# Substitutions in a minibinder against a Streptomyces OsmC family peroxiredoxin

The target is an OsmC family peroxiredoxin from Streptomyces: MPTRKVHVHDNGRLARVIDAGPHGLLADEPDPIGTDTGPTPVELLLAGLGACTSMTVRMYAERKGWDLTGIEVSARTAGRDGSRERIVKEVELSGRLDQQQLDGLAAIADLCPVQRMLGDTVDVRTHVTVRPAAVAAV

The starting binder is a 74-residue minibinder: SVEEDEERMYEIFDELVEMVVKGEYNEEMAELLEEFRELFERLVEENPEKAKEYYKSKYIRDSIQVQLEEKLRQ

Modelled complex:
């Protein structure tokens, strides 16, 4: 699917209004640099990476018919590794998944296209865990 | 037929992911990557609306291609 053009509009100081096709977003910086009206540019990059990771994992599990009932993804910067910025992704999976299924989901989590686009300038580390099934309440 | 191509694309995709899990970056992977690309391009030409369903799979295939190229440089 072709990527829709993204437009970023000035909105005073560092606040920005973003049009991604029909969808609106905000960007800013925290006080005192900005006015904290939206995520920072780095946070938007991390959000894109996390969303892509989550969608990629979901797509594959559905294709395989695996019992993946939940996905939670967090992403953060974690300093530098030499000349490369480091990003850590934490992927928490819920469902009845055996180890072979987990290995497959972990592999697919590293194959998301947004991560590929970051290339060699960023060191992306992905950690996949399974959340124990909650005991059902009555 | 389009249906046979879709089935083959599914088979290739599953095999590629399995090879990634096993760390098998080799000539067989390269051949499967090329076959997927050819099938996808044929689908785009023959049934563009159906091809939309496979763009994410195509992008993931491209990510595996990059992994293969990186492994061959090491």
């Amino acid at each position: 699917m072709p990527t829709r053009k993204v437009h970023v509009h000035d909105n005073g100081r560092l606040a920005r209004v973003i049009d991604a096709g029909p969808h609106g977003l905000l960007a800013d910086e925290p006080d005192p640099i900005g006015t904290d009206t939206g995520p920072t540019p780095v946070e938007l990059l991390l959000a894109g990476l996390g969303a892509c990771t989550s969608m990629t994992v979901r797509m594959y599990a559905e294709r395989k018919g695996w019992d993946l009932t939940g996905i939670e993804v967090s992403a953060r910067t974690a300093g530098r590794d030499g000349s490369r910025e480091r990003i850590v992704k934490e992927v928490e999976l819920s469902g009845r998944l055996d180890q072979q299924q987990l290995d497959g989901l972990a592999a697919i989590a590293d194959l998301c296209p947004v991560q590929r686009m970051l290339g060699d300038t960023v060191d992306v580390r992905t950690h996949v865990t399974v959340r124990p099934a909650a005991v059902a309440a009555v | 037929s389009v249906e046979e191509d879709e089935e083959r694309m599914y088979e290739i995709f599953d095999e590629l992911v399995e090879m990634v899990v096993k760390g098998e970056y080799n000539e067989e992977m390269a051949e499967l990557l090329e076959e997927f690309r050819e099938l996808f391009e044929r689908l785009v030409e023959e049934n563009p609306e159906k091809a939309k369903e496979y763009y994410k799979s195509k992008y993931i295939r491209d990510s595996i291609q990059v992994q293969l190229e990186e492994k061959l440089r090491q």

All structures and outcomes described here are computed predictions, not experimental measurements.

## F13W/D14L/S63A

In a word, the prediction for F13W/D14L/S63A is worse. In the starting binder, F13 rests against target Y60, R63 and I108, D14 forms salt bridges with target R63 and K64, and S63 hydrogen-bonds to target R116 and the L111 backbone. The mutant cannot be placed reliably. Lost polar bonds or the larger ring could be responsible, and the starting design remains the running best.

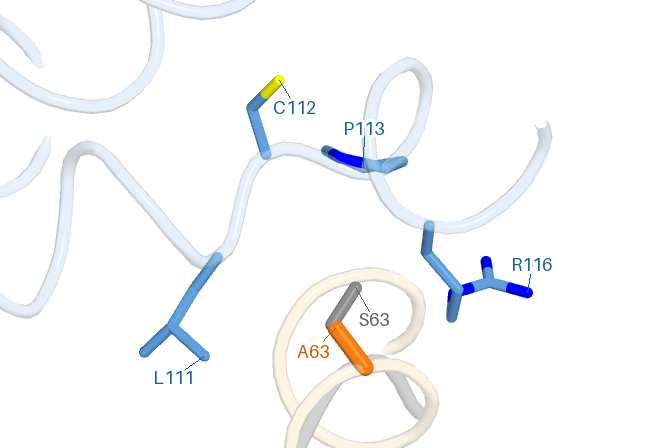
S63A overlaid on the earlier pose, with the old side chain gray, the new one orange, and target L111, C112, P113 and R116 blue. Each close-up shows one of several predicted models, with close polar atoms joined by dashes; the text counts only contacts that most of the models share.

## Y55V

Y55V pushes predicted binding downward. Binder Y55, on helix 3, lies against target M1, whereas the valine mutant has no dependable binding geometry. Valine may be too short to reach, and its branching suits a helix poorly.

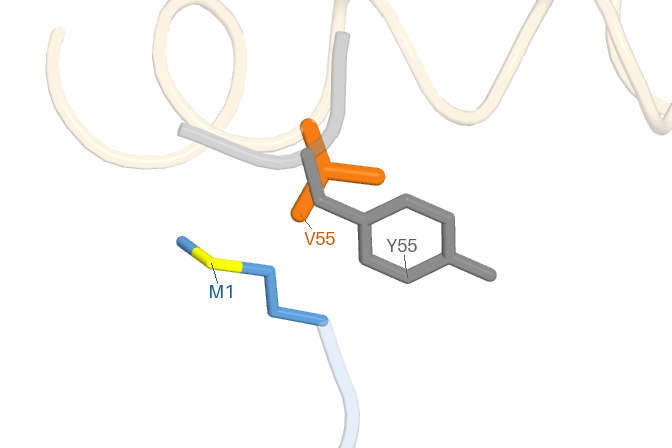
Y55V beside target M1.

## D62E

D62E is predicted to be unfavorable for binding. Binder D62 touches target R116, and although glutamate keeps the charge, the mutant's placement is uncertain. The contacts do not explain this sensitivity.

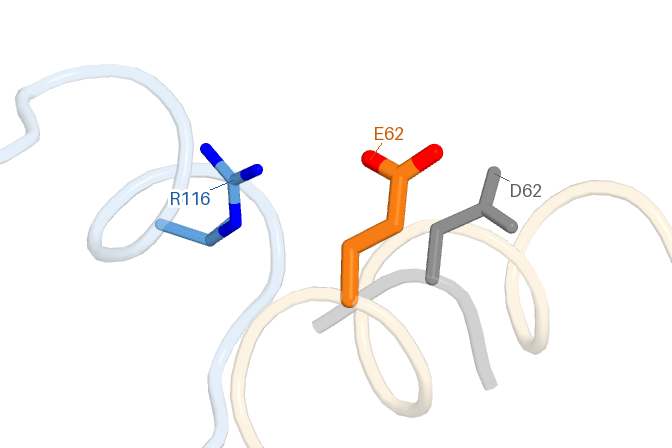
D62E beside target R116.

## V21L/I64T/V66S

The binder with V21L/I64T/V66S is expected to bind less avidly than the running best. Binder V21, I64 and V66 meet target D103, L111 and R116, respectively, and no convincing complex emerges once they are replaced. Reduced nonpolar surface on helix 3 is one possible cause.

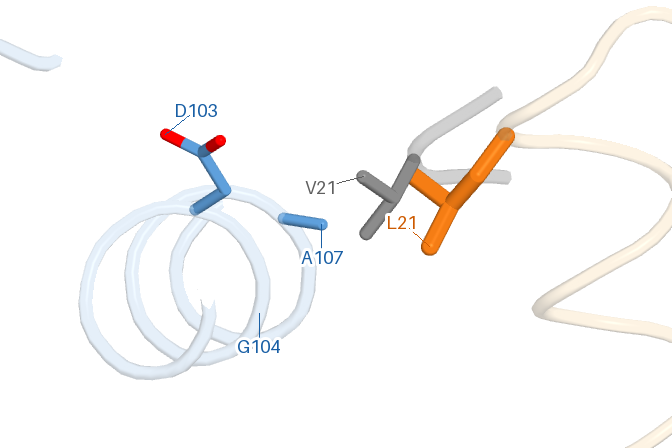
V21L overlaid on the earlier pose, with target D103, G104 and A107.

## Y10E/S63W

Predicted affinity for Y10E/S63W is compromised. Binder Y10 leans on target R63, with a backbone hydrogen bond, while binder S63 bonds to target L111 and R116. The mutant's arrangement is unresolved, but tryptophan plausibly overfills the serine's site. The starting design still stands.

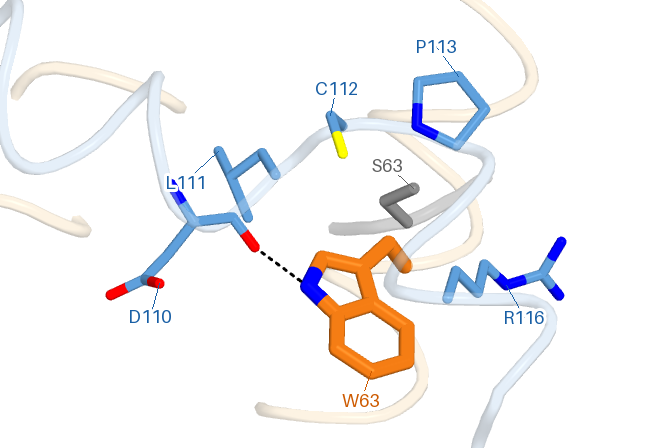
S63W among target D110, L111, C112, P113 and R116.

## K56A/E70R

With K56A/E70R, the binder is expected to bind more tightly. Binder E70 holds a negative charge near target D120, whereas R70 forms a salt bridge with it and also touches target G119. Binder K56 lies across target M55, T56 and M59, of which alanine retains only M59. Elsewhere, binder R73 gains a bridge to target D120, and binder V17 reaches target I108.

Turning repulsion into attraction probably helps, although alanine may also contribute. Both substitutions are carried forward.

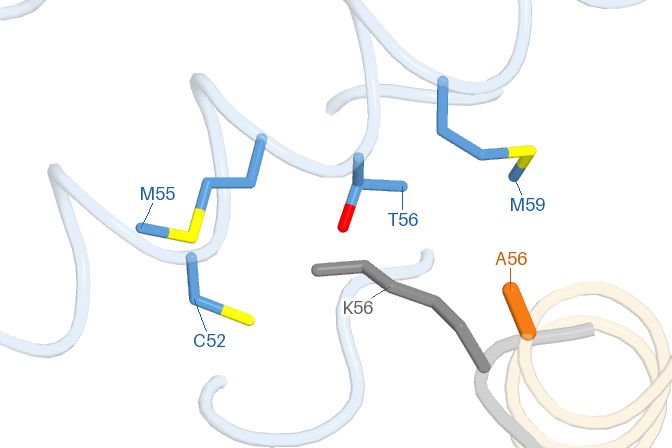
K56A with target C52, M55, T56 and M59.

## Y10M

The one-word prediction for Y10M is better. In the running best, Y10 on helix 1 simply rests on target R63. Methionine keeps that contact and recovers the backbone hydrogen bond seen at the start, perhaps because a flexible side chain lets the helix settle. M10 is retained.

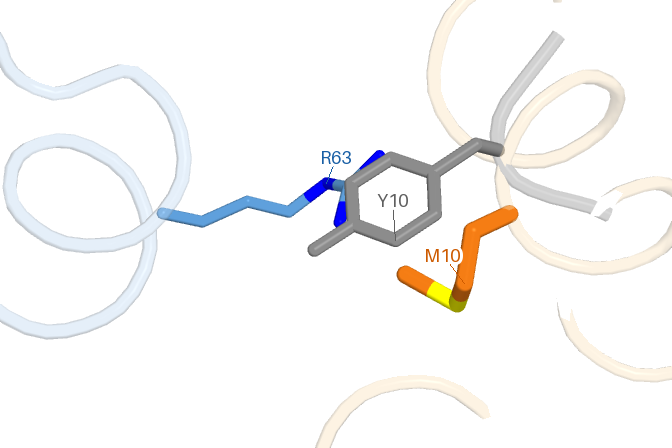
Y10M beside target R63.

## M10Q/Y59W/Q67N

M10Q/Y59W/Q67N drives computed binding sharply downward. Binder Q10 loses the backbone bond and only grazes target R63, while the shorter N67 nearly loses touch with target L111. Binder W59 keeps the tyrosine's contact with target P113 and adds target M1. Loosened packing on both helices may outweigh that addition, or the tryptophan may itself be costly.

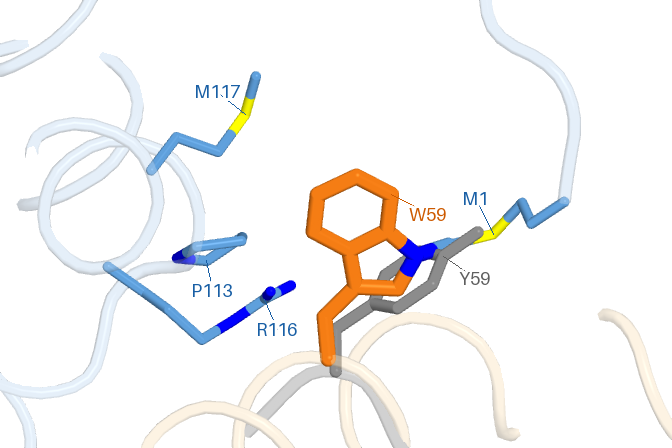
Y59W with target M1, P113, R116 and M117.

## R70Y

R70Y is modelled as unfavorable for binding. The salt bridge to target D120 disappears, tyrosine finds no lasting partner, and binder F13 loses contact with target R63. This isolated substitution suggests that positive charge at position 70 is useful beyond merely removing the original glutamate.

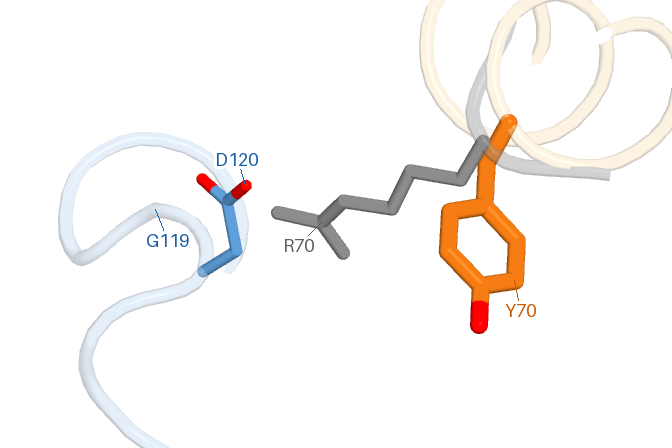
R70Y near target G119 and D120.

## D14Q/I64L

The D14Q/I64L mutant is predicted to bind far less avidly than the running best, and it cannot be positioned with confidence. Glutamine lacks the charge that pairs binder D14 with target R63 and K64, and leucine reshapes the side chain facing target L111. Either change could underlie the decline.

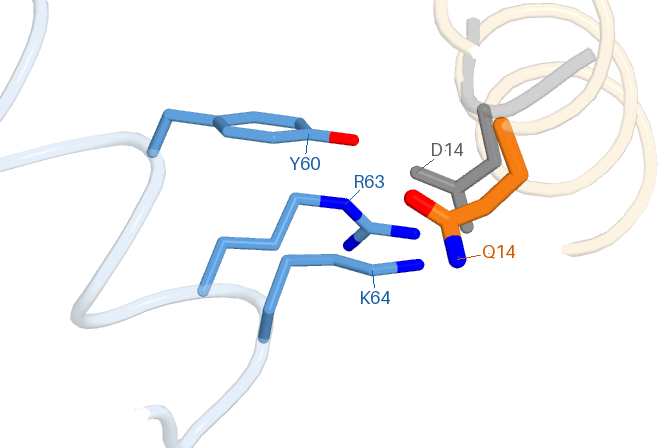
D14Q overlaid on the earlier pose, with target Y60, R63 and K64.

## M10D/I60A/R73Y

Computed affinity for M10D/I60A/R73Y is severely compromised. Beforehand, binder I60 nestles among target T56, I108 and L111, binder M10 covers target R63, and binder R73 only brushes target D120. The mutant yields no trustworthy complex. Emptying the largely nonpolar site around position 60 is a plausible cause, though it is not tested alone.

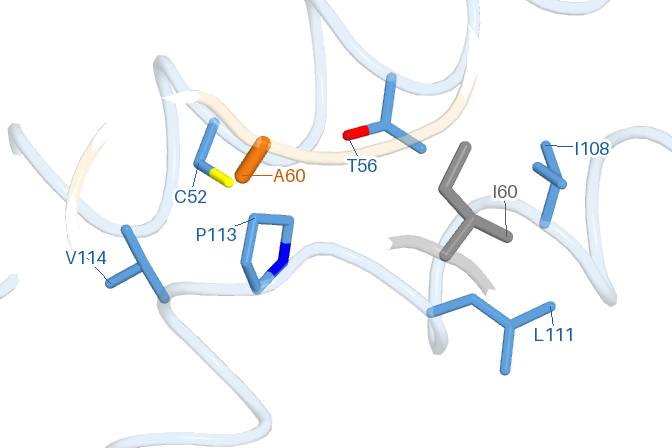
I60A overlaid on the earlier pose, with target C52, T56, I108, L111, P113 and V114.

## Y59Q

With Y59Q, tighter binding is expected. Glutamine preserves the tyrosine's contact with target P113 and adds hydrogen bonding to target R116, including a backbone bond. A slim, flexible amide appears to suit this polar neighbor better than an aromatic ring does. Q59 joins M10, A56 and R70 in the running best.

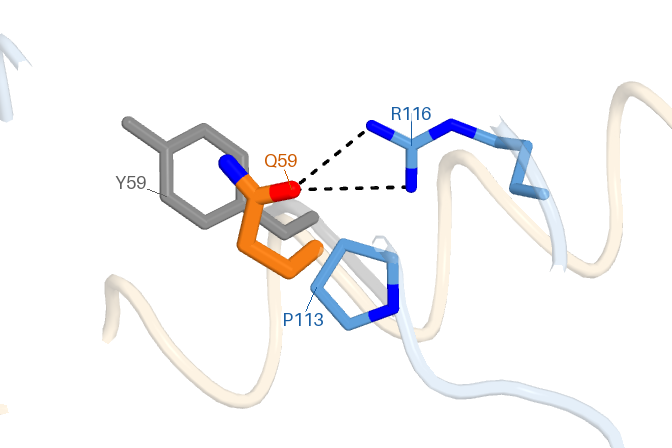
Y59Q with target P113 and R116.

## V66T

The prediction for V66T is best summarized as neutral. Both side chains lie against target R116, presumably because threonine closely matches valine in shape. The running best keeps V66.

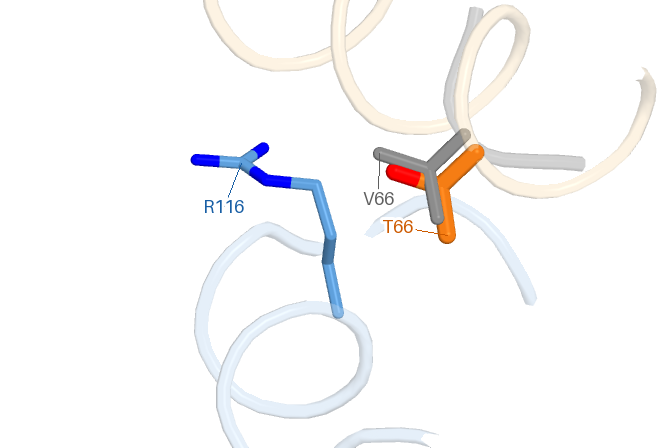
V66T beside target R116.

## S63F/I64V

S63F/I64V sends predicted binding steeply downward. Binder F63 touches target L111, Q115 and R116 but forfeits the serine's hydrogen bonds. Binder V64 still meets target L111, yet binder Q67 loses it, and target I108 exchanges binder V17 for F13. The ring may displace the helices as well as remove a polar anchor. Every mutant lacking S63 fares worse, though each also carries other substitutions.

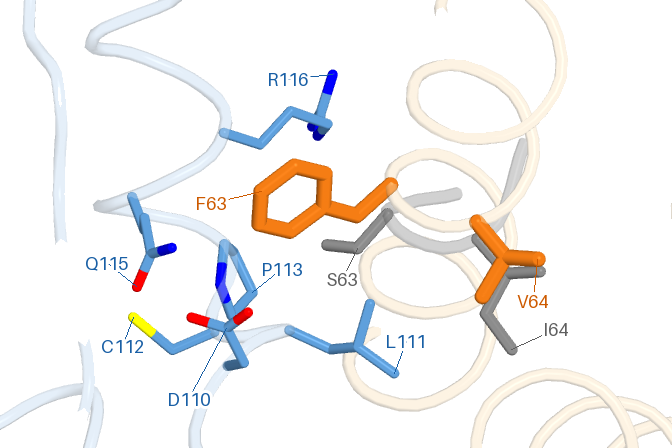
S63F/I64V with target D110, L111, C112, P113, Q115 and R116.

## M10Y

The reversion M10Y is predicted to be roughly neutral for binding. Binder M10 now lacks its backbone hydrogen bond, and either residue simply rests on target R63. Methionine's earlier advantage therefore seems to depend on the surrounding sequence. The running best is unchanged.

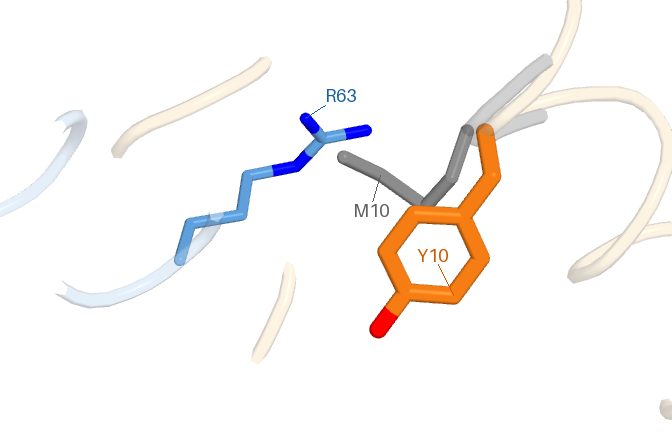
M10Y beside target R63.

## D14L/Y55R

The binder with D14L/Y55R is expected to bind much less avidly than the running best. Binder L14 trades the salt bridge with target K64 for contact with target Y60, while binder R55 leaves target M1 and scarcely reaches P2. Binder E18 takes up a bridge to target K64, apparently without compensating. Since replacing Y55 alone is already harmful with valine, the loss cannot be assigned solely to position 14.

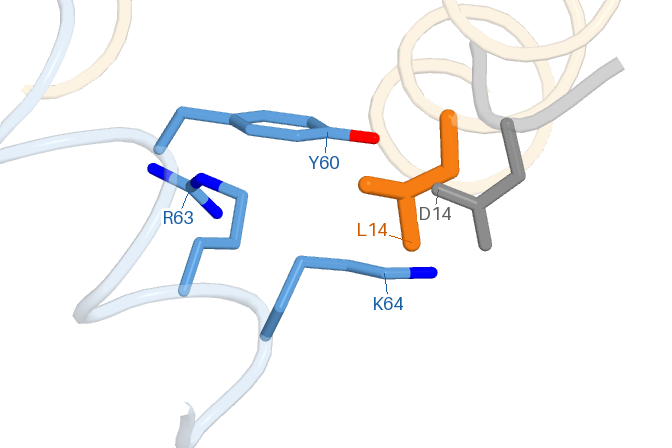
D14L with target Y60, R63 and K64.

## E3P/M10Y/F13L

Predicted affinity for E3P/M10Y/F13L is improved. Binder position 3 has no persistent target contact before or after, Y10 stays on target R63, and L13 keeps the phenylalanine's contact with target Y60. The gains lie nearby: binder D14 now hydrogen-bonds to target Y60 and presses against K64, and binder I60 also reaches target Y60.

The smaller leucine may let its neighbors close around that tyrosine. M10Y alone is neutral, but a contribution from proline near the start of helix 1 cannot be excluded. All three substitutions are kept.

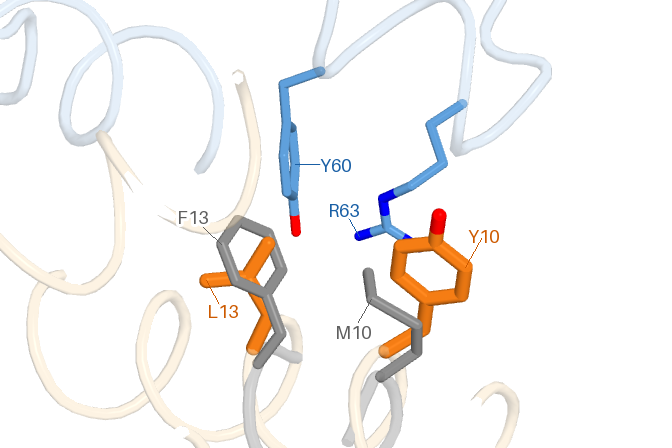
F13L/M10Y with target Y60 and R63.

## E3P/F13L/K56A/Y59Q/E70R

The best design overall combines these five substitutions, has a confidently modelled interface, and is predicted to bind far better than the start: SVPEDEERMYEILDELVEMVVKGEYNEEMAELLEEFRELFERLVEENPEKAKEYYASKQIRDSIQVQLERKLRQ

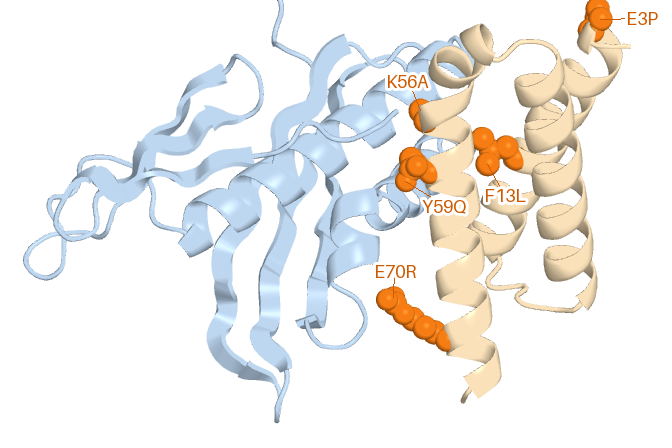
The final complex, with the target pale blue, the binder pale orange, and side chains that differ from the start as orange spheres.

## What the target wants from a binder

The predictions favor a nonpolar center flanked by complementary charges. Binder L13, V17, I60 and I64 supply aliphatic packing against the patch formed by target T56, Y60, I108 and L111. On one flank, acidic binder D14 pairs with target R63 and K64. On the other, binder R70, supported by R73, pairs with target D120.

Around target L111, P113 and R116, the favored binder residues are polar: glutamine at 59 and serine at 63 for hydrogen bonding, and glutamine at 67 for reach. Tyrosine is preferred to valine at binder position 55, against target M1. The binder tolerates tyrosine or methionine at 10, alanine at 56, and valine or threonine at 66.

Single substitutions argue against lengthening binder D62 or exchanging R70 for tyrosine. With less certainty, because the substitutions come in groups, the predictions also disfavor an acid at binder position 70, neutralizing D14, shortening I60 or Q67, and replacing I64 or S63.